Engineer: The target is a DUF7674 family protein from Leptospira.

Target sequence: MSSDFILFDDTGSSDALSKVLIKTFPNFQIFLNDSIFIEKKTAITVHGVFAEFSHYFIENFQKLTEEQLTELLNFIEDSFQSKFSNLNNAVCTCFLENLNDDTILNKLEIFLGKRTREYLQNL

Starting binder: MKNKFMERISRNLVALGKDQKLDMEDLIRYLKKKFPYPKRMAKDDEDVTYEDALEIFKEVYKESQ

A model of the two together, with the target as the first chain:
Amino acid sequence: MSSDFILFDDTGSSDALSKVLIKTFPNFQIFLNDSIFIEKKTAITVHGVFAEFSHYFIENFQKLTEEQLTELLNFIEDSFQSKFSNLNNAVCTCFLENLNDDTILNKLEIFLGKRTREYLQNL
Amino acid sequence: MKNKFMERISRNLVALGKDQKLDMEDLIRYLKKKFPYPKRMAKDDEDVTYEDALEIFKEVYKESQ
Repeated sequence: MSSDFILFDDTGSSDALSKVLIKTFPNFQIFLNDSIFIEKKTAITVHGVFAEFSHYFIENFQKLTEEQLTELLNFIEDSFQSKFSNLNNAVCTCFLENLNDDTILNKLEIFLGKRTREYLQNL
Repeated sequence: MKNKFMERISRNLVALGKDQKLDMEDLIRYLKKKFPYPKRMAKDDEDVTYEDALEIFKEVYKESQ
């Protein structure tokens, strides 16, 4: 039963998420600026941020460092233990489920936490 | 042609559209911009063309209305 539900303020939560991702991945700022959200002037949500990040990640995967991958996958693993179920939903549906490239998944293997690995195995 | 992976991605895109207040045409432009991405995501069955992905998405979108 999902009793650990926590509602995010989408505007506030998405801003914090964007800053965390851009700190680890500076070039994501450029990718995010070119997103559909610029065109529509809607408030971007946590889901929108991770959706744009998934495309950035896949496109730039070969350029990413082990430090960047470690920081990201630790953050993702922490989201499975977070009270913020909205963040974990965005991680799962807008990022992890988009990673259907064997080359990427094989290289990510050593960075996956236990719960992230379990989620990907059960897709 | 039905692809389990693309059906899941399409449902996620529909949900994203509702969340971000994007209509079908906005989501189609989003899908078109990311065309190489859907091809990489469809490894479970067979390569998925943009036209295949678009047809799956349109069907899922209409069913969600």

Analyst: All structures and binding outcomes here come from computer prediction, not laboratory measurement.

Engineer: In the binder's second helix, Tyr30 touches target Ile36, Glu52 and His55, while Met41 and loop residue Lys43 touch target Asn100. Does changing tyrosine 30 to arginine, methionine 41 to glutamine and lysine 43 to glutamine make the binder stick better?

Analyst: No, predicted binding is far worse, so the starting design stays. No reliable bound arrangement emerges. Losing Tyr30's ring and hydrogen bonds may matter, but the three changes can't be separated.

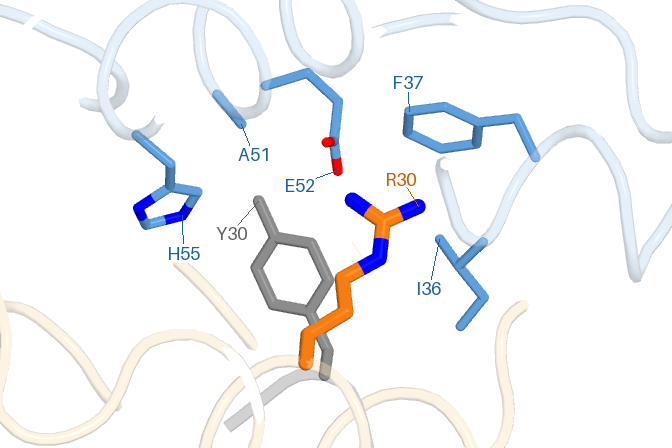
Tyrosine 30 to arginine, overlaid on the earlier pose near target Ile36, Glu52 and His55, with the old side chain gray, the new one orange and target residues blue. Here and below, any dashes link polar atoms that lie close in one sampled model; the text counts only contacts that most of the models share.

Engineer: Does changing asparagine 3 to tyrosine, methionine 24 to lysine and alanine 42 to serine sacrifice binding strength? Only Ala42 reaches the target, grazing Asn100.

Analyst: No, predicted strength improves, and this becomes the best design so far. None of the new residues holds a lasting contact, and binder Lys43 leaves target Asn100, so the contacts don't explain the gain.

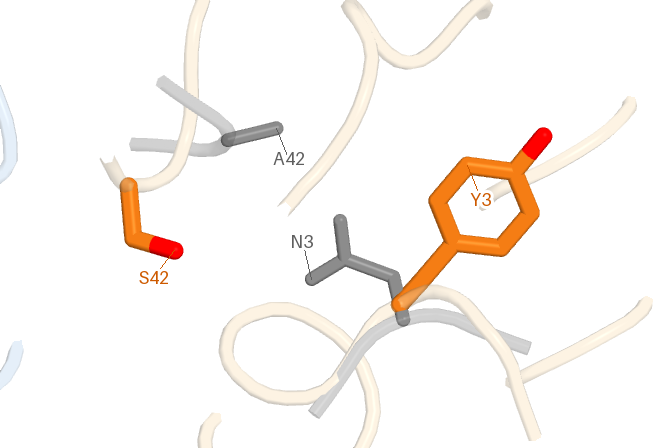
Alanine 42 to serine and asparagine 3 to tyrosine, with the old binder overlaid on the new pose and no target residue close enough to show.

Engineer: In the first helix, Arg8 forms a salt bridge with target Glu97, and Leu16 rests against target His47. Explain what arginine 8 to asparagine with leucine 16 to phenylalanine does.

Analyst: Predicted binding is about unchanged, so neither is kept. Asn8 loses the bridge, while Phe16 reaches target His47, Gly48, Ala51 and Cys94, and the binder shifts. The extra packing may offset the lost charge pair.

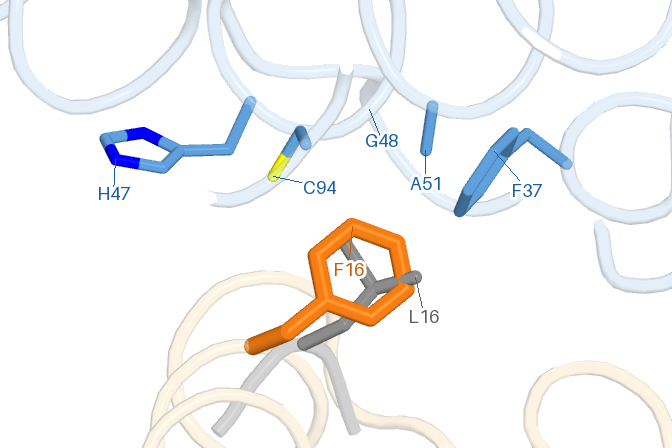
Leucine 16 to phenylalanine, with target Phe37, His47, Gly48, Ala51 and Cys94.

Engineer: Is complex formation favoured or disfavoured by glutamate 7 to tyrosine? This first-helix glutamate has no stable target contact.

Analyst: Neither, by prediction, and the change is dropped. Tyr7 makes no stable contact either, which probably explains the tie.

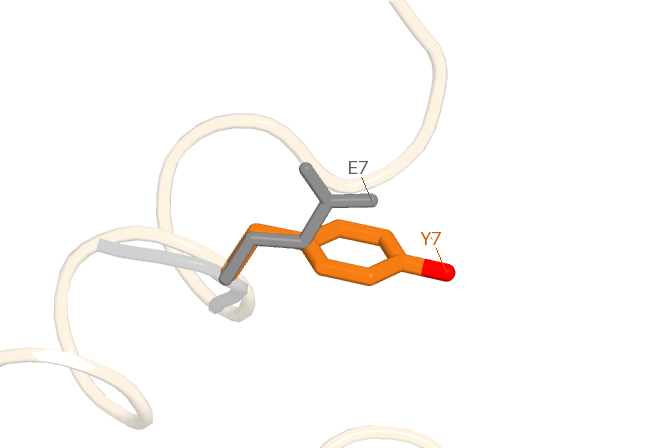
Glutamate 7 to tyrosine, with no target residue near enough to show.

Engineer: Binder Asn12 hydrogen-bonds to target Thr93's backbone and Glu97. Binder Asp26 pairs with target Lys40, and binder Lys34 pairs with target Glu52 and touches His55. Should asparagine 12 to threonine, aspartate 26 to leucine and lysine 34 to tyrosine go into affinity maturation?

Analyst: Not together; they greatly undermine predicted binding. Thr12 loses both hydrogen bonds and Leu26 the salt bridge. Tyr34 lies against target Phe31, Glu52 and His55, hydrogen-bonding to Glu52. The polar losses plausibly dominate, though no change is isolated.

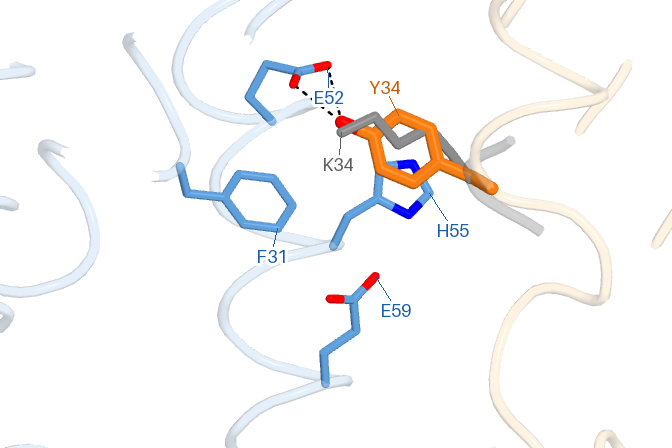
Lysine 34 to tyrosine, with target Phe31, Glu52, His55 and Glu59.

Engineer: Binder Arg8 pairs with target Glu97, and binder Met41 only brushes target Asn100. If built, would a variant with arginine 8 to lysine and methionine 41 to alanine beat the best design so far?

Analyst: Probably not; they're predicted to be even, so it isn't adopted. Lys8 keeps the positive charge and salt bridge, and Ala41's backbone hydrogen-bonds to target Asp102. Little seems lost in this setting.

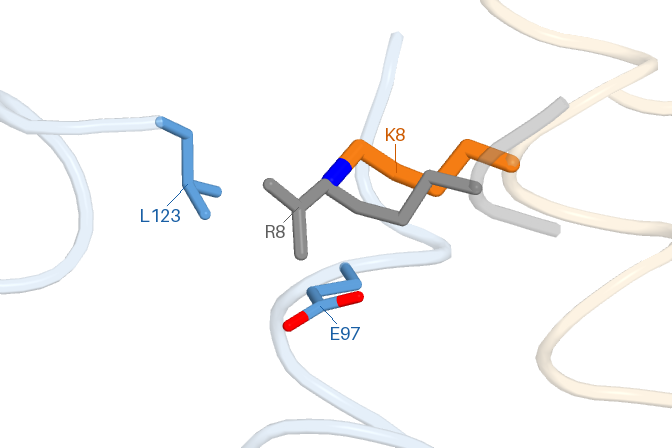
Arginine 8 to lysine, with target Glu97 and Leu123.

Engineer: Does valine 60 to threonine make the binder stick better? The valine sits in the third helix, without persistent target contact.

Analyst: No, predicted binding stays roughly where it was, and valine remains. The similarly sized threonine also stays off the interface.

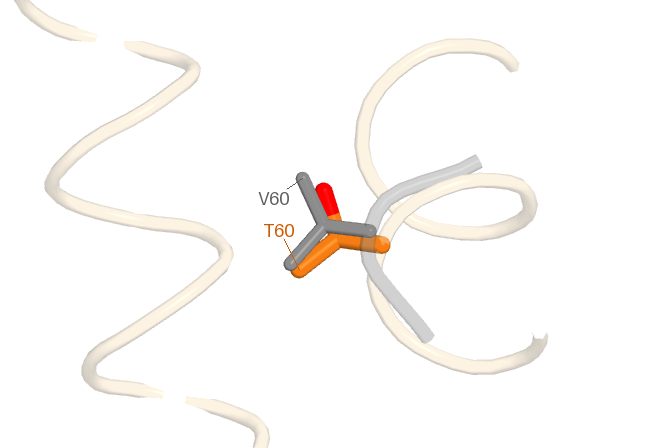
Valine 60 to threonine, with no target residue within drawing range.

Engineer: Does lysine 21 to arginine sacrifice strength? This loop lysine just grazes target Thr42.

Analyst: No, predicted strength is preserved, but with no gain lysine stays. Arginine offers the same charge and the same glancing contact.

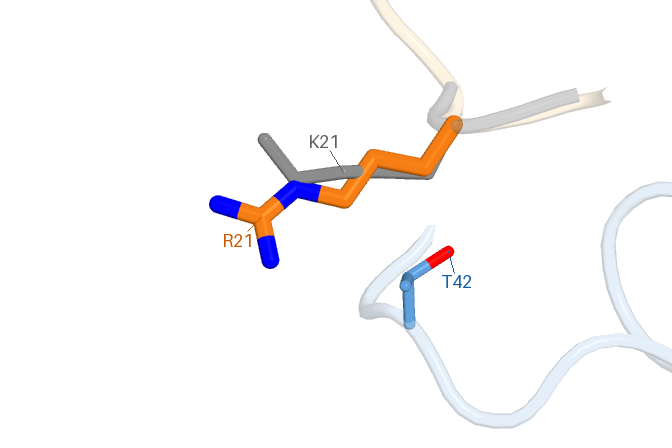
Lysine 21 to arginine, beside target Thr42.

Engineer: Gln20, ending the first helix, nestles against target Phe37, Ile44, Thr45 and Gly48, hydrogen-bonding to Ala43's backbone and Thr45. Binder Tyr30 and Lys34 both engage target Glu52 and His55. Explain what glutamine 20 to leucine, tyrosine 30 to threonine and lysine 34 to glutamine do.

Analyst: They severely impair predicted binding and are discarded. No dependable pose is found. Stripping a hydrogen-bonding amide, a ring and a charge at once probably removes too many anchors.

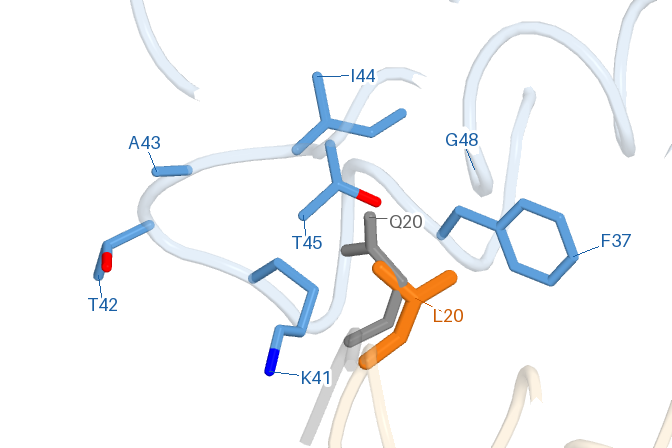
Glutamine 20 to leucine, with target Phe37, Ala43, Ile44, Thr45 and Gly48.

Engineer: Is the complex favoured by aspartate 19 to glutamine? This first-helix aspartate touches and hydrogen-bonds to target Thr45.

Analyst: It is disfavoured in the prediction, so aspartate stays. Gln19 bonds to target His47 instead, and binder Gln20 loses contact with target Gly48. The shorter, charged side chain apparently suits Thr45 better.

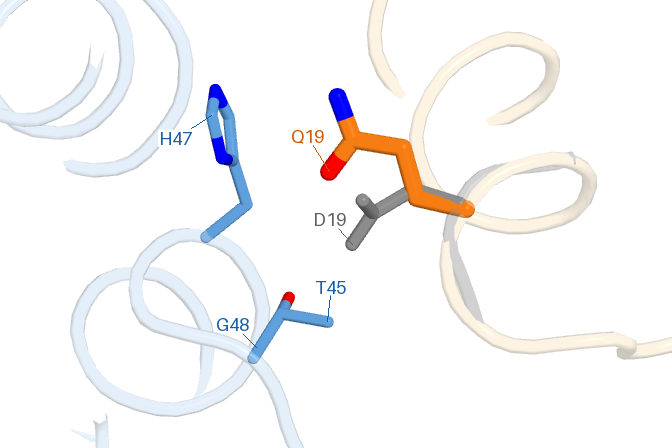
Aspartate 19 to glutamine, with target Thr45, His47 and Gly48.

Engineer: Should lysine 34 to tyrosine with methionine 41 to lysine go into affinity maturation? Lys34 engages target Glu52 and His55, while Met41 skims target Asn100.

Analyst: Yes; they boost predicted binding, giving a new best design so far. Tyr34 again meets target Phe31 and His55 and hydrogen-bonds to Glu52, a bond binder Tyr30 gives up. Lys41 only grazes target Asp102, while binder Arg40 gains a backbone hydrogen bond to target Asn100. The ring's packing may help, but the pair shares the credit.

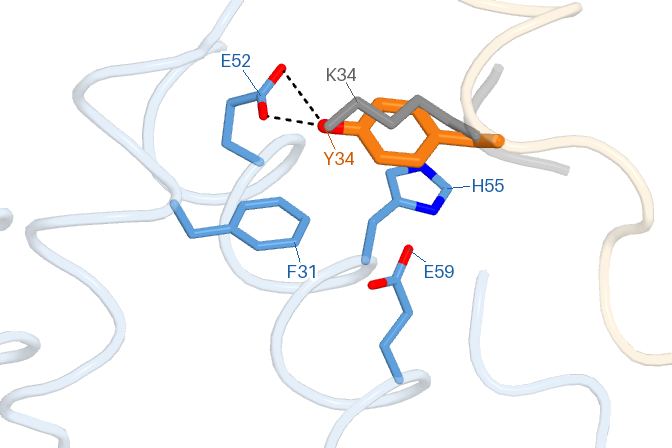
Lysine 34 to tyrosine, alongside target Phe31, Glu52, His55 and Glu59.

Engineer: Binder Gln20 still hydrogen-bonds to target Ala43 and Thr45. Would glutamine 20 to phenylalanine beat the best design so far?

Analyst: Probably not; it falls far short in the prediction. Phe20 touches the same target residues plus Thr42, but makes none of those hydrogen bonds. This loop seems to need a polar partner for its backbone, which fits the leucine variant too.

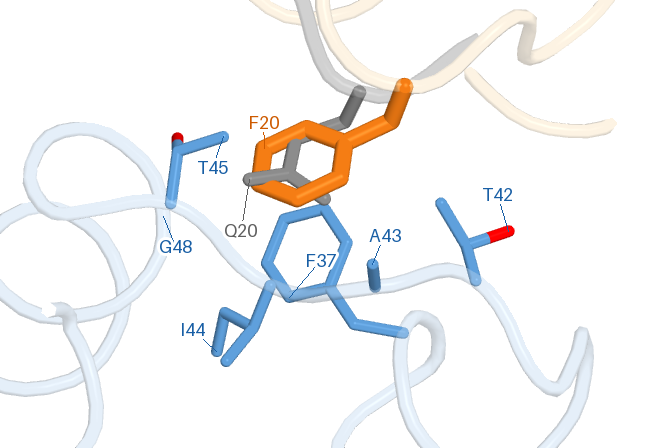
Glutamine 20 to phenylalanine, with target Phe37, Thr42, Ala43, Ile44, Thr45 and Gly48.

Engineer: Along the second helix, Asp26 pairs with target Lys40, Tyr30 touches target Ile36 and His55, and Arg40 touches target Asn100 and Asp102. Does changing aspartate 26 to glutamate, tyrosine 30 to asparagine and arginine 40 to asparagine improve binding?

Analyst: No, predicted binding is much worse, and all three are dropped. Glu26 keeps the salt bridge. Asn30 still bonds to His55 but loses the ring's packing, and Asn40 trades its Asn100 hydrogen bonds for contact with target Asp101. Either shortened side chain could be responsible.

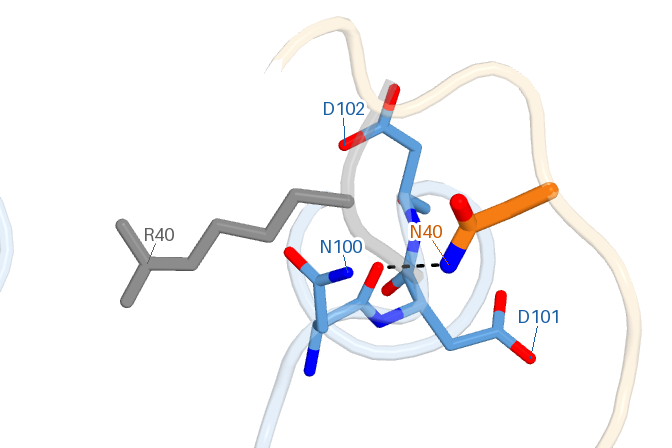
Arginine 40 to asparagine, with the old binder overlaid on the new pose near target Asn100, Asp101 and Asp102.

Engineer: Does tyrosine 34 to glutamine sacrifice strength? The tyrosine contacts target Phe31, Glu52 and His55.

Analyst: Yes, predicted strength drops, so tyrosine stays. Gln34 bonds to target His55 and touches Asn98, but leaves Phe31 and Glu52. This single change suggests that a ring bearing a hydroxyl suits the site better than an amide.

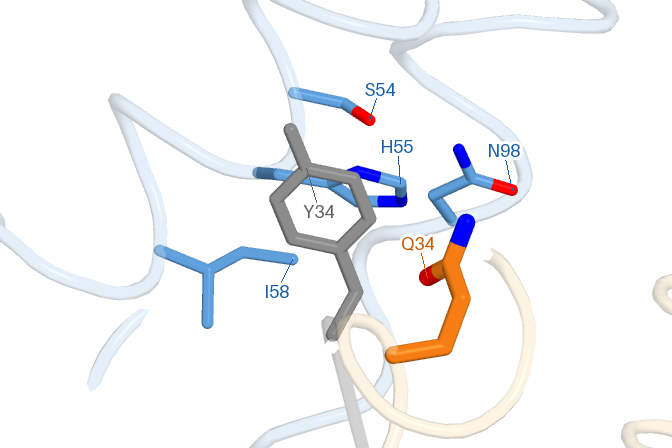
Tyrosine 34 to glutamine, with the old binder overlaid on the new pose near target Ser54, His55, Ile58 and Asn98.

Engineer: Binder Arg8 pairs with target Glu97, binder Arg40 bonds to target Asn100, and binder Lys41 brushes target Asp102. Explain what arginine 8 to alanine, arginine 40 to phenylalanine and lysine 41 to serine do.

Analyst: They impair predicted binding greatly and aren't kept. Ala8 loses Glu97, Phe40 touches Asn100 without hydrogen bonds, and Ser41 hardly reaches it. Removing three positive charges beside acidic target residues may be the collective cost.

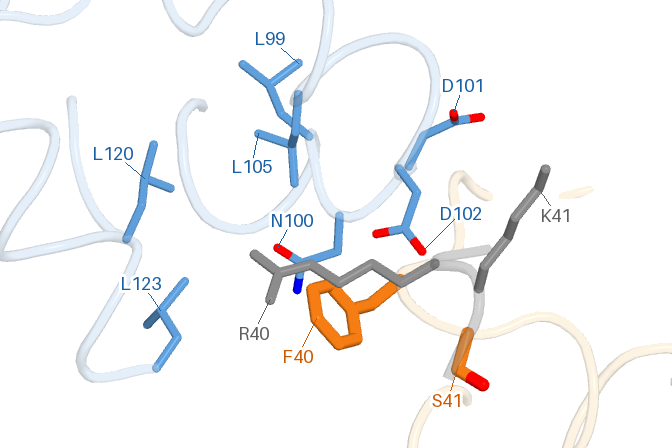
Arginine 40 to phenylalanine and lysine 41 to serine, with target Leu99, Asn100, Asp101 and Asp102.

Engineer: Is the complex favoured by proline 38 to tyrosine? This second-helix proline rests against target Ile58 and Asp101.

Analyst: It is favoured in the prediction, and this becomes the best design so far. Tyr38 lies against target His55 and hydrogen-bonds to it, while binder Tyr30 loses its own bond there. Binder Arg40 now reaches target Ile58, although binder Tyr34 leaves target Phe31. The new ring probably helps, and removing proline may also steady the helix.

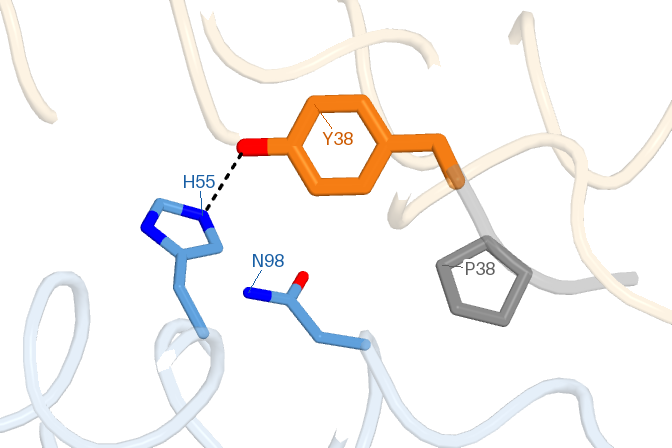
Proline 38 to tyrosine, with the old binder overlaid on the new pose near target His55 and Asn98.

Engineer: Should lysine 41 to methionine go into affinity maturation? The lysine only skims target Asn100, Asp101 and Asp102.

Analyst: Yes; it boosts predicted binding and is carried forward. Met41 settles against target Ile58, Leu99, Asn100, Asp101 and Ile104, with a backbone hydrogen bond to Asn100, and binder Lys43 pairs with target Asp102. A flexible nonpolar chain suits those isoleucines and the leucine. This restores the starting residue, which earlier seemed dispensable, so its value probably depends on the intervening changes, perhaps Tyr38.

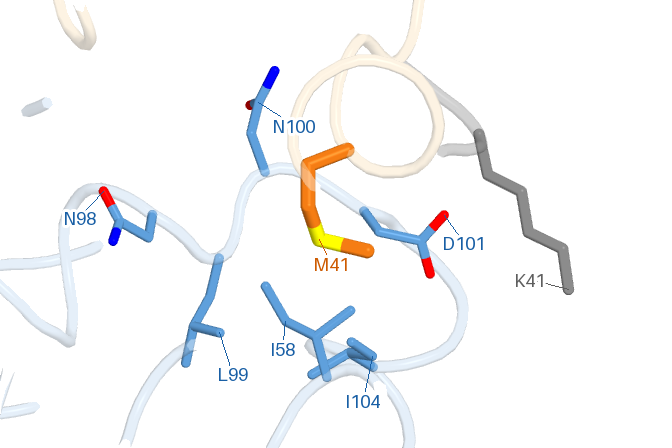
Lysine 41 to methionine, with the old binder overlaid on the new pose near target Ile58, Leu99, Asn100, Asp101 and Ile104.

Engineer: Binder Arg8 lies against target Glu97 and bonds to its backbone. Would arginine 8 to tyrosine beat the best design so far?

Analyst: Probably not; predicted binding falls far short. Tyr8 still touches and bonds to Glu97, but binder Phe5 and Ile9 leave target Asn98, and binder Asn12 loses its Glu97 bond. The rigid ring may dislodge the first helix. Lost charge alone is a doubtful explanation, since asparagine was tolerated alongside Phe16.

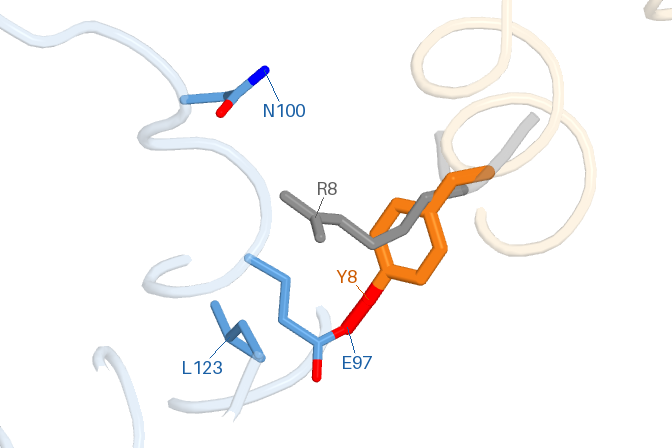
Arginine 8 to tyrosine, with target Glu97, Asn100 and Leu123.

Engineer: Which design is best overall?

Analyst: The one with Met41 restored, which is predicted to bind far better than the start, with a confidently modelled interface. It carries Tyr3, Lys24, Tyr34, Tyr38 and Ser42.

Final binder: MKYKFMERISRNLVALGKDQKLDKEDLIRYLKKYFPYYKRMSKDDEDVTYEDALEIFKEVYKESQ

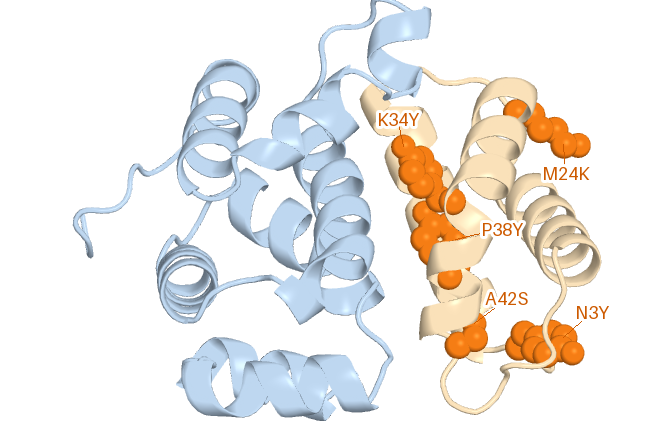
The whole final complex, with the target pale blue, the binder pale orange and side chains that differ from the start as orange spheres.

Engineer: What does this target want from a binder?

Analyst: In the first helix, the predictions favour polar partners: Gln20 and the short Asp19 for the target's Ala43 to Thr45 loop, and Asn12 with a long, flexible residue such as Arg8 near target Glu97.

In the second helix, they favour tyrosines at 30, 34 and 38 around target His55, an acid at 26 for target Lys40, and arginine at 40. With Tyr38 present, they prefer methionine at 41 against target Ile58, Leu99 and Ile104. The evidence for positions 12, 26, 30 and 40 comes only from combined changes.

They argue against nonpolar residues at 20, tyrosine at 8, glutamine at 19 or 34, and giving up the ring at 30. The changes tried at 7, 21 and 60 make little predicted difference.